# Designing an antibody against the sulfur reduction protein DsrE

A surface that mixes charged and greasy side chains poses a chemical problem: a binder must cover the nonpolar patches while offering partners to the polar groups it takes out of water. Here the target is the sulfur reduction protein DsrE from the Asgard group, possibly one domain of it, and the binder is an antibody Fv. All structures and binding outcomes here come from computation, not from experiment.

Target sequence: MEMERVLIIFRKGPYGHINSLEGIRIAQGLLVLDVEADAVFIDDGVFNLVKDQNPTGIGHHSVMGALEAMHRYDIPIFACKQSMQKRGLTIEDIDPALEVKVISLEELSDLLLQAEATIAL

Starting design: VH: QVHLVQSGAEVKKPGASVKVSCKASGYINNSRRLHWVRQAPGQRLEWMGWIIPKYAFARYSQKFQDRVTITRDTSASTAYMELSSLRSEDTAVYYCALSLNRRVRHPFDIWGQGTMVTVSS VL: DIVMTQSPDSLAVSLGERATINCKSSQNLFNIFNGKNKLAWYQQKPGQPPKLLFYWASKRSSGVPDRFSGSGSGTDFTLTISSLQAEDVAVYYCHQSYGRVRTFGGGTKVEIK

Backbone model:
């Protein structure tokens, strides 16, 4: 039985963690196998999507490059609205190049229910 | 028994916009990508972009990105393709299409009947 | 973008004779992870949308007559009509779904000689 749709859940921020880079590479690998991947950023994971304020910095810059690649491969990128609100973030804080869709808790629940598999990071 | 029914032929002047509709009947998973493809008279098919109707998540070919918008109305099971700043070379038949296979990169087995758009002064 | 090149541009074949259509891609369309060539063939008659004939290079779509066959892998693909019928007069297109951007061949018009 082949898996055709995977949701990758990013819960941790960009600094001091390699989980975001690992998640992005998993998403790219699934696409190579013709498996649909969706990426959703919740909790501290929403910080991965914030515009890089220091382009010469290490760490967050690496995650931004990987996110831009994921976007180029047409992997949908979602961000939890509640997670952003709790952290004082708005769509204006998010890198517009990523074309992130901000979703409600109800939309997040629907996304989780239709996924055939999930990978939480 | 999935069918895609498109709106009727249109005649437009250069500089105008056109909005073509594509209504789905039968069982369709709103998470499937619905594609738009055009064909100028006597020429090859040209892919324009897709939408995932459930999320209103669309992506476009680079050639059309500045002029095309793909949208949907899930309550009416209808997708729309709008092309702005029309030129005579936009004269073509416009198709919506999808694959019943759940994989991301599968060829199209369901096509709308096509909508002729003629751009002339 | 992956460039799809078809040959010939047009082909005149007597009824009952073999028609052979070639398609070449600028990149290898074989996905080594799932073993599939991401190449399809469509038939298009005047005033109609394209009809899917083959996917994965050689897998027959439902309702496609046995006289049609698809073959090839990698960058070189062939559509063959073993015994041309009058209803086979059409333009035939190859299509790649390997890349992000879908691209089509220029078409081969098949006519009765």
């Amino acid at each position: 039985m082949e898996m055709e749709r995977v949701l990758i859940i990013f819960r941790k921020g960009p600094y001091g963690h390699i989980n975001s880079l690992e998640g992005i590479r998993i998403a790219q690998g699934l696409l190579v196998l013709d498996v649909e991947a969706d990426a959703v950023f919740i909790d501290d994971g929403v910080f991965n999507l914030v515009k890089d304020q220091n382009p010469t910095g290490i760490g967050h810059h690496s995650v931004m490059g990987a996110l831009e690649a994921m976007h180029r491969y047409d992997i949908p990128i979602f961000a939890c609205k509640q997670s952003m609100q709790k952290r004082g973030l708005t769509i204006e804080d998010i890198d517009p190049a990523l074309e992130v869709k901000v979703i409600s808790l109800e939309e997040l629940s629907d996304l989780l229910l239709q996924a055939e598999a999930t990978i939480a990071l | 028994q999935v069918h895609l029914v498109q709106s009727g032929a249109e005649v437009k002047k250069p500089g105008a916009s056109v909005k073509v509709s594509c209504k789905a009947s039968g069982y369709i998973n709103n998470s499937r990508r619905l594609h738009w493809v055009r064909q100028a008279p006597g020429q090859r098919l040209e892919w324009m972009g897709w939408i995932i109707p459930k999320y209103a998540f669309a992506r476009y070919s680079q050639k059309f990105q500045d002029r095309v918008t793909i949208t949907r109305d899930t309550s009416a099971s209808t997708a729309y393709m709008e092309l702005s700043s029309l030129r005579s070379e936009d004269t073509a038949v416009y198709y919506c299409a999808l694959s019943l296979n759940r994989r991301v990169r599968h060829p199209f087995d369901i096509w709308g009947q096509g909508t002729m758009v003629t751009v002339s002064s | 973008d992956i460039v799809m090149t078809q040959s010939p541009d047009s082909l005149a074949v007597s009824l009952g004779e073999r028609a052979t259509i070639n398609c070449k891609s600028s990149q290898n369309l074989f996905n080594i992870f799932n073993g599939k060539n991401k190449l399809a063939w469509y038939q298009q008659k005047p005033g109609q949308p394209p009809k899917l004939l083959f996917y994965w290079a050689s897998k027959r779509s439902s309702g496609v007559p046995d006289r049609f066959s698809g073959s090839g892998s990698g960058t070189d693909f062939t559509l063959t009509i073993s015994s041309l019928q009058a209803e086979d007069v059409a333009v035939y297109y190859c299509h790649q779904s390997y890349g992000r951007v879908r691209t089509f061949g220029g078409g081969t018009k098949v006519e009765i000689k």

H: and L: mark the antibody's heavy and light chains; residues without a prefix belong to the target. Numbering is sequential along each chain. Each round mutates the reference, the best design so far, and is compared with it.

## H:Tyr55Phe + L:Arg100Lys

Does this pair improve, impair or maintain binding? It likely maintains it, and the reference stays.

In CDR-H2, phenylalanine keeps the tyrosine's packing on Phe78 and Leu111 but loses the hydrogen bond to Gln114. In CDR-L3, lysine still lies against Asp74, without the arginine's salt bridge to it or hydrogen bond to the Arg72 backbone.

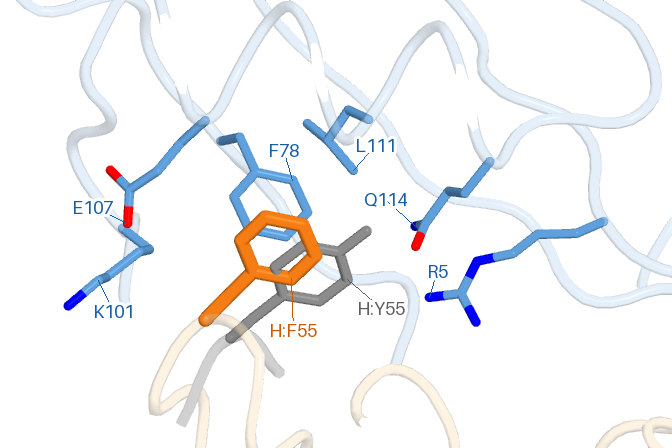
H:Tyr55Phe near Phe78, Leu111 and Gln114, with the old side chain gray, the new one orange and target residues blue. Throughout, dashed lines are the polar contacts of just the one model drawn; a bond that most other predictions lack is treated as absent in the text.

## H:Phe57His + L:Arg100Ile

How would binding shift with these mutations? It would likely weaken, so neither is kept.

The variant cannot be placed reliably on the target. H:Phe57 rests on Pro76 in the reference, a contact that may suit a more polar ring less well, and isoleucine cannot supply L:Arg100's salt bridge. Either change could be responsible.

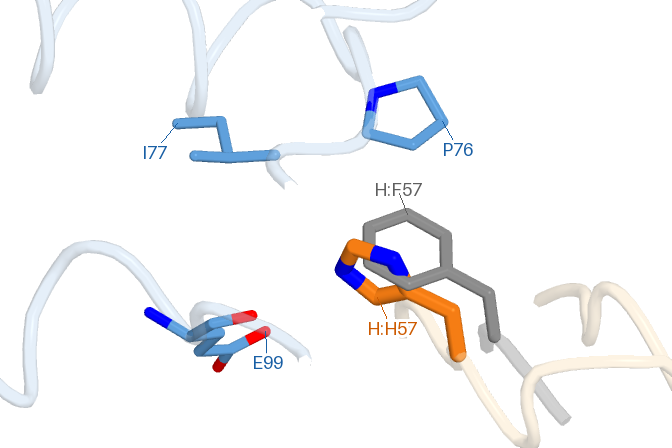
H:Phe57His near Pro76, Ile77 and Glu99.

## H:Arg33Met + H:Tyr55Phe + H:Arg103Tyr

Is this variant an upgrade or a downgrade? A predicted downgrade, and it is dropped.

No dependable binding geometry emerges. Besides the hydroxyl at H:55, the variant gives up the charges that pair H:Arg33 (CDR-H1) with Glu36 and H:Arg103 (CDR-H3) with Glu2, plausibly a cost beside so many acids.

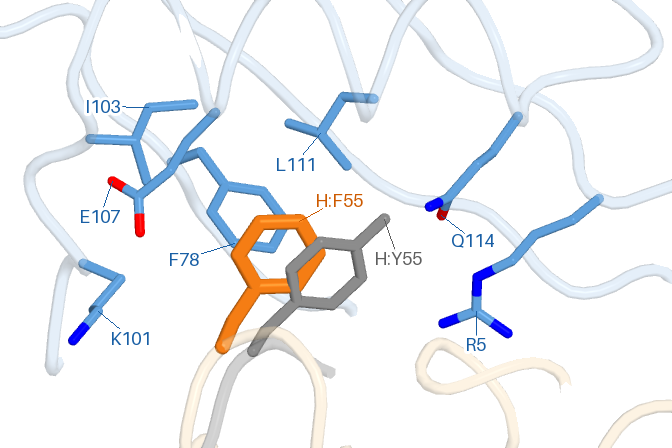
H:Tyr55Phe near Phe78, Lys101, Leu111 and Gln114.

## H:Tyr55Phe

What does this mutation do on its own? It strengthens predicted binding and enters the reference.

The ring stays on Phe78 and Leu111 and now packs on Gln114, while the hydrogen bonds to Gln114 and Lys101 disappear. Ring packing apparently matters more than the hydroxyl. This suggests that the accompanying mutations masked the benefit in the first and third rounds.

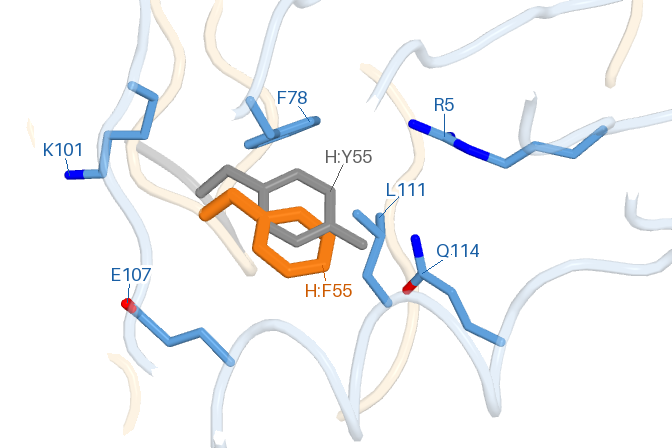
H:Tyr55Phe near Phe78, Leu111 and Gln114.

## H:Arg105Asn + L:Asn31Asp + L:Phe33Leu

Might this variant be expected to bind more poorly? No; it should bind better, and it becomes the reference.

The antibody shifts on the target. In CDR-L1, L:Asp31 trades the asparagine's hydrogen bond to the Val32 backbone for one to Tyr73. L:Leu33 covers Gln28, Val32 and Tyr73, where phenylalanine packed only on Val32. H:105 merely grazes the target before and after. A closer fit around Tyr73 may explain the gain, but no single mutation can claim it.

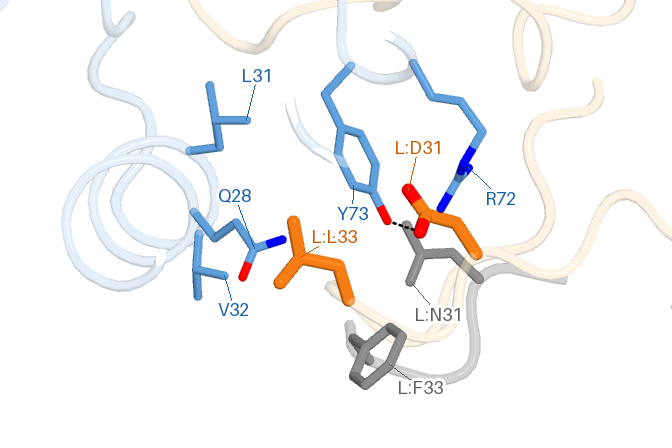
L:Phe33Leu + L:Asn31Asp near Gln28, Val32 and Tyr73, with the old binder overlaid on the new pose.

## H:Phe55His + H:Val104Asn

Is binding improved, impaired or maintained by this pair? It is predicted to improve greatly, and both mutations are carried forward.

H:Phe55 had been packing on Asp38 and Leu111. Histidine keeps those contacts, adds Pro76 and Phe78, and hydrogen-bonds to Asp38. H:Asn104 replaces valine's packing on Leu31 and Asp74 with packing on Tyr73 and a hydrogen bond to its backbone. Both probably help by putting a polar group where a nonpolar one faced an acid, though their shares are unknown.

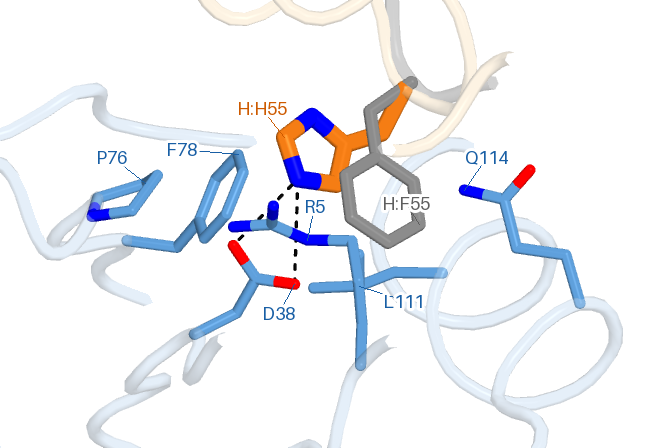
H:Phe55His near Asp38, Pro76, Phe78 and Leu111.

## H:Asn29Lys + H:Arg33Pro + L:Leu33Tyr

How would binding respond to these mutations? It would probably not shift, and the reference stands.

H:Lys29 loses the asparagine's hold on Glu4. H:Pro33 gives up the salt bridge to Glu36 but also removes a positive charge close to Arg5. L:Tyr33 leaves the leucine's patch for Ala69. Meanwhile H:Arg32 pairs with Asp34 and Glu36, which may offset the losses.

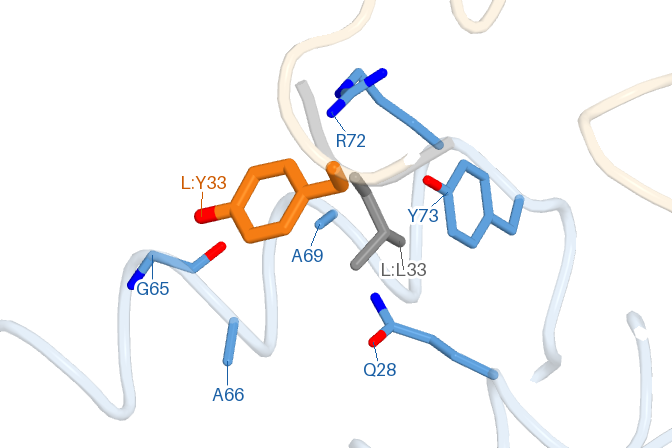
L:Leu33Tyr near Gln28, Ala69 and Tyr73, with the old binder overlaid on the new pose.

## L:Tyr98Gly + L:Arg100Tyr

Is this pair an upgrade or a downgrade? A large predicted downgrade, which is discarded.

The model finds no convincing way to seat the variant. In the reference, L:Tyr98 packs on Arg72, while L:Arg100 lies against His71 and forms a salt bridge with Glu99. Removing that ring and that charge together probably undermines the grip of CDR-L3.

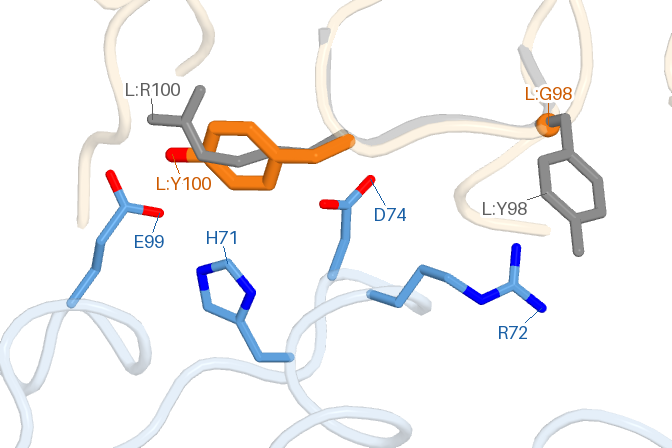
L:Arg100Tyr + L:Tyr98Gly near His71, Arg72 and Glu99, with the variant overlaid on the reference pose.

## H:His55Thr + H:Asn104Ala

What do these mutations do to binding? They weaken it sharply in the prediction and are not kept.

Threonine retains only the packing on Leu111, losing Asp38, Pro76 and Phe78. Alanine loses the hydrogen bond to Tyr73 and hardly reaches the target. Polarity alone seems insufficient at H:55, where a ring's reach may also be needed, though the alanine could share the blame.

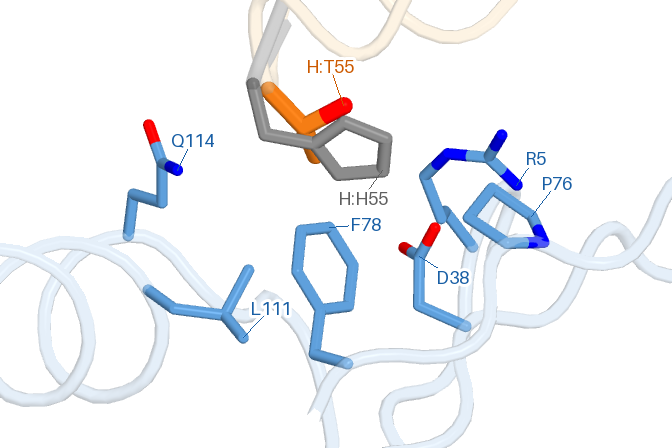
H:His55Thr near Asp38, Pro76, Phe78 and Leu111.

## H:Ile52Trp + L:Arg102Glu

Might this pair be expected to bind more poorly? Yes, much poorer binding is expected, so the reference is unchanged.

The variant's position on the target is uncertain. H:Ile52 packs on Arg5 and Pro76, where tryptophan may be too bulky. L:Arg102 forms a salt bridge with Asp74, which glutamate would be expected to repel.

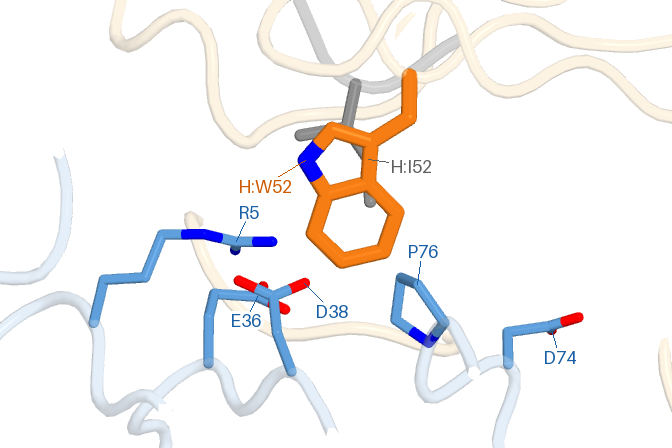
H:Ile52Trp near Arg5, Asp74 and Pro76.

## H:Lys54Ala + H:Arg103Ser

Do these mutations improve, impair or maintain binding? They likely maintain it, and are not adopted.

Alanine gives up the lysine's salt bridge to Glu116 and most of its contact with Gln114. Serine replaces the arginine's salt bridge to Asp34 with a hydrogen bond. These ion pairs appear dispensable, perhaps because water solvates the charges about as well.

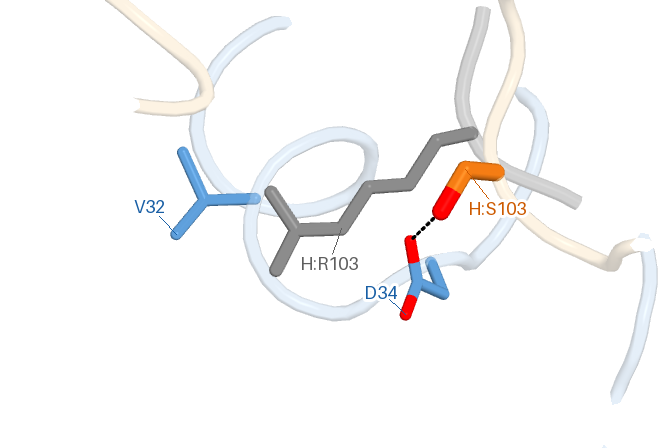
H:Arg103Ser near Val32 and Asp34.

## H:Ala56Asp + L:Leu33Ile + L:Arg102Asn

How would binding shift with this set? It would likely weaken greatly, and the set is dropped.

H:Asp56 gains a backbone hydrogen bond to Lys101, which alanine only brushed. However, L:Ile33 keeps Tyr73 while losing Leu31 and Val32, and L:Asn102 loses the salt bridge to Asp74. This echoes the earlier variant lacking L:Arg102, although neither isolates it.

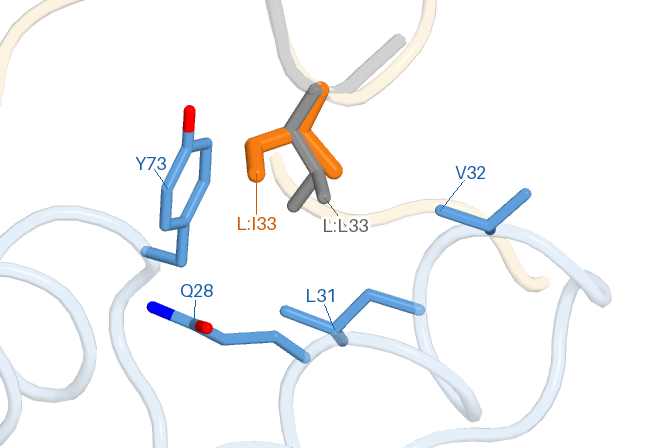
L:Leu33Ile near Leu31, Val32 and Tyr73.

## H:Ser31Tyr + L:Tyr98Thr

Is this variant an upgrade or a downgrade? A steep predicted downgrade, so it is set aside.

No trustworthy complex is modelled. H:Ser31 sits against Arg5 and hydrogen-bonds to it through its own backbone, perhaps leaving little room for tyrosine. Threonine at L:98 removes the ring that packs on Arg72.

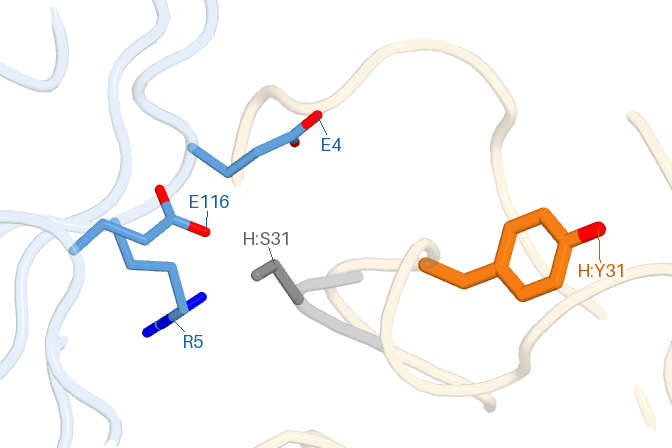
H:Ser31Tyr near Glu4, Arg5 and Glu116, with the variant overlaid on the reference pose.

## H:Lys54Leu + H:Arg103Gly

What does this pair do to binding? It is predicted to strengthen it, giving a new reference.

Leucine loses the Glu116 salt bridge but keeps the packing on Gln114 and adds a backbone hydrogen bond to it. Glycine nearly lets go of Asp34, while its neighbors find new hydrogen bonds: H:Arg102 to the Leu33 backbone, H:Asn104 to Asp74 instead of Tyr73, and H:Asn105 to Asp34. Compared with alanine and serine, leucine may cover Gln114 better and glycine may let CDR-H3 settle.

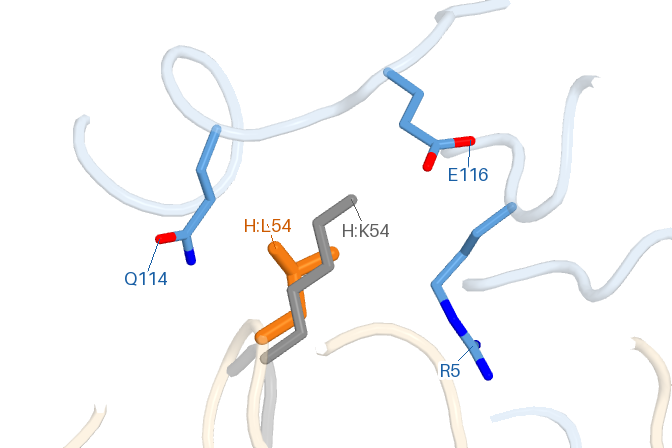
H:Lys54Leu near Arg5, Gln114 and Glu116.

## H:Asn101Ala + H:Arg102Pro + H:Asn105Leu

Might this variant be expected to bind more poorly? Yes, poorer binding is expected, and the reference stays.

H:101 makes no lasting contact as either residue. Proline still packs on Asp34 but loses the arginine's contact with Glu4 and its hydrogen bonds to the Met3 and Leu33 backbones. H:Leu105 trades the Asp34 hydrogen bond for packing on Tyr73. The lost polar contacts probably outweigh the gains.

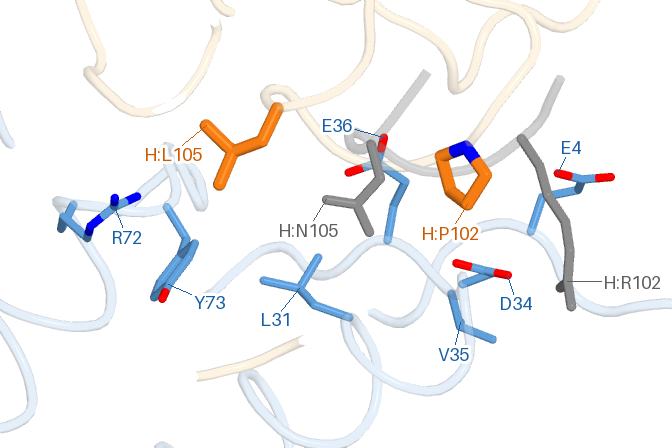
H:Arg102Pro + H:Asn105Leu near Glu4, Asp34 and Tyr73.

## H:Asn101Ala + H:Arg102Pro

Does this pair alone improve, impair or maintain binding? It likely impairs it, and is not kept.

Proline again loses the arginine's hydrogen bonds, and H:Asn105, though unmutated, releases Asp34. The decline therefore does not require H:Asn105Leu. Proline is the likelier cause, but H:Ala101 could alter the loop without touching the target.

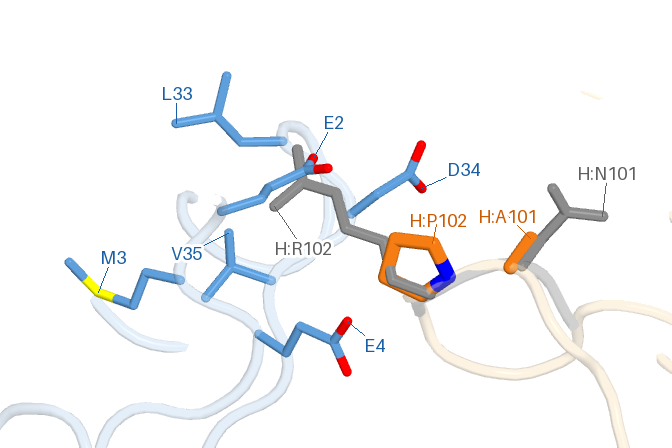
H:Arg102Pro + H:Asn101Ala near Met3, Leu33 and Asp34.

## H:Asn29Tyr + H:Leu54Pro + L:Asn34Arg

How would binding change with these mutations? It would likely weaken greatly, so they are discarded.

L:Arg34 gains a salt bridge to Asp34 and contacts with Leu31, which asparagine only skimmed. But H:Tyr29 loses Glu4, and H:Pro54 stops packing on Gln114. H:Ser31 also leaves Arg5, and H:Asn105 leaves Asp34. The new salt bridge apparently cannot repay these losses.

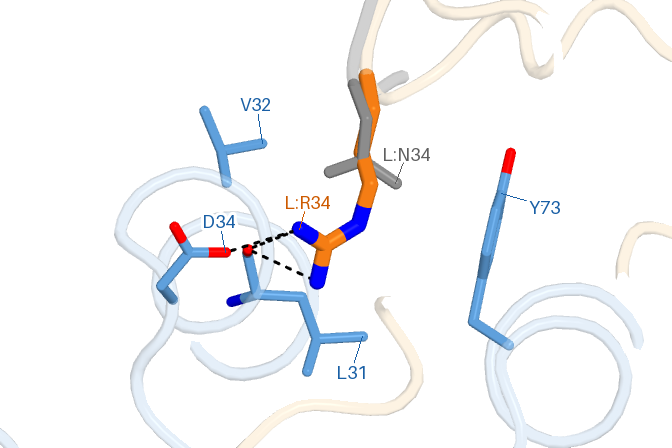
L:Asn34Arg near Leu31, Val32 and Asp34.

## The final design

The best design is the reference reached with H:Lys54Leu + H:Arg103Gly. Relative to the start, it also carries H:Tyr55His + H:Val104Asn + H:Arg105Asn + L:Asn31Asp + L:Phe33Leu. It is predicted to bind far better, with a confidently modelled interface.

Final sequence: VH: QVHLVQSGAEVKKPGASVKVSCKASGYINNSRRLHWVRQAPGQRLEWMGWIIPLHAFARYSQKFQDRVTITRDTSASTAYMELSSLRSEDTAVYYCALSLNRGNNHPFDIWGQGTMVTVSS VL: DIVMTQSPDSLAVSLGERATINCKSSQNLFDILNGKNKLAWYQQKPGQPPKLLFYWASKRSSGVPDRFSGSGSGTDFTLTISSLQAEDVAVYYCHQSYGRVRTFGGGTKVEIK

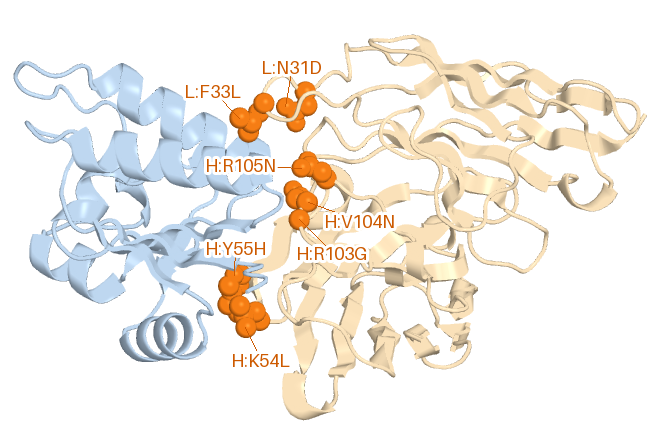
The final complex, with the target pale blue, the binder pale orange and side chains that differ from the start as orange spheres.

## What this target wants from a binder

The predictions favor a ring at H:55, particularly histidine, which can hydrogen-bond to Asp38 while covering Phe78 and Leu111. Nearby, they favor nonpolar packing from H:Ile52, H:Leu54 and H:Phe57 across Pro76 and Gln114. Around Val32 and Tyr73, they favor L:Leu33 with the hydrogen-bonding L:Asp31, and L:Tyr98 against Arg72.

Arginines at H:59, L:100 and L:102 meet Asp74 and Glu99. CDR-H3 fares best with H:Arg102, a flexible H:Gly103, and asparagines at H:104 and H:105 facing Asp74 and Asp34. Not every salt bridge matters: those from H:54 and H:103 appear expendable.

The predictions argue against bulky rings at H:31 and H:52, small residues at H:55 and L:98, proline at H:102, and removing the CDR-L3 arginines. These mutations were all tried alongside others, so each warning remains an inference.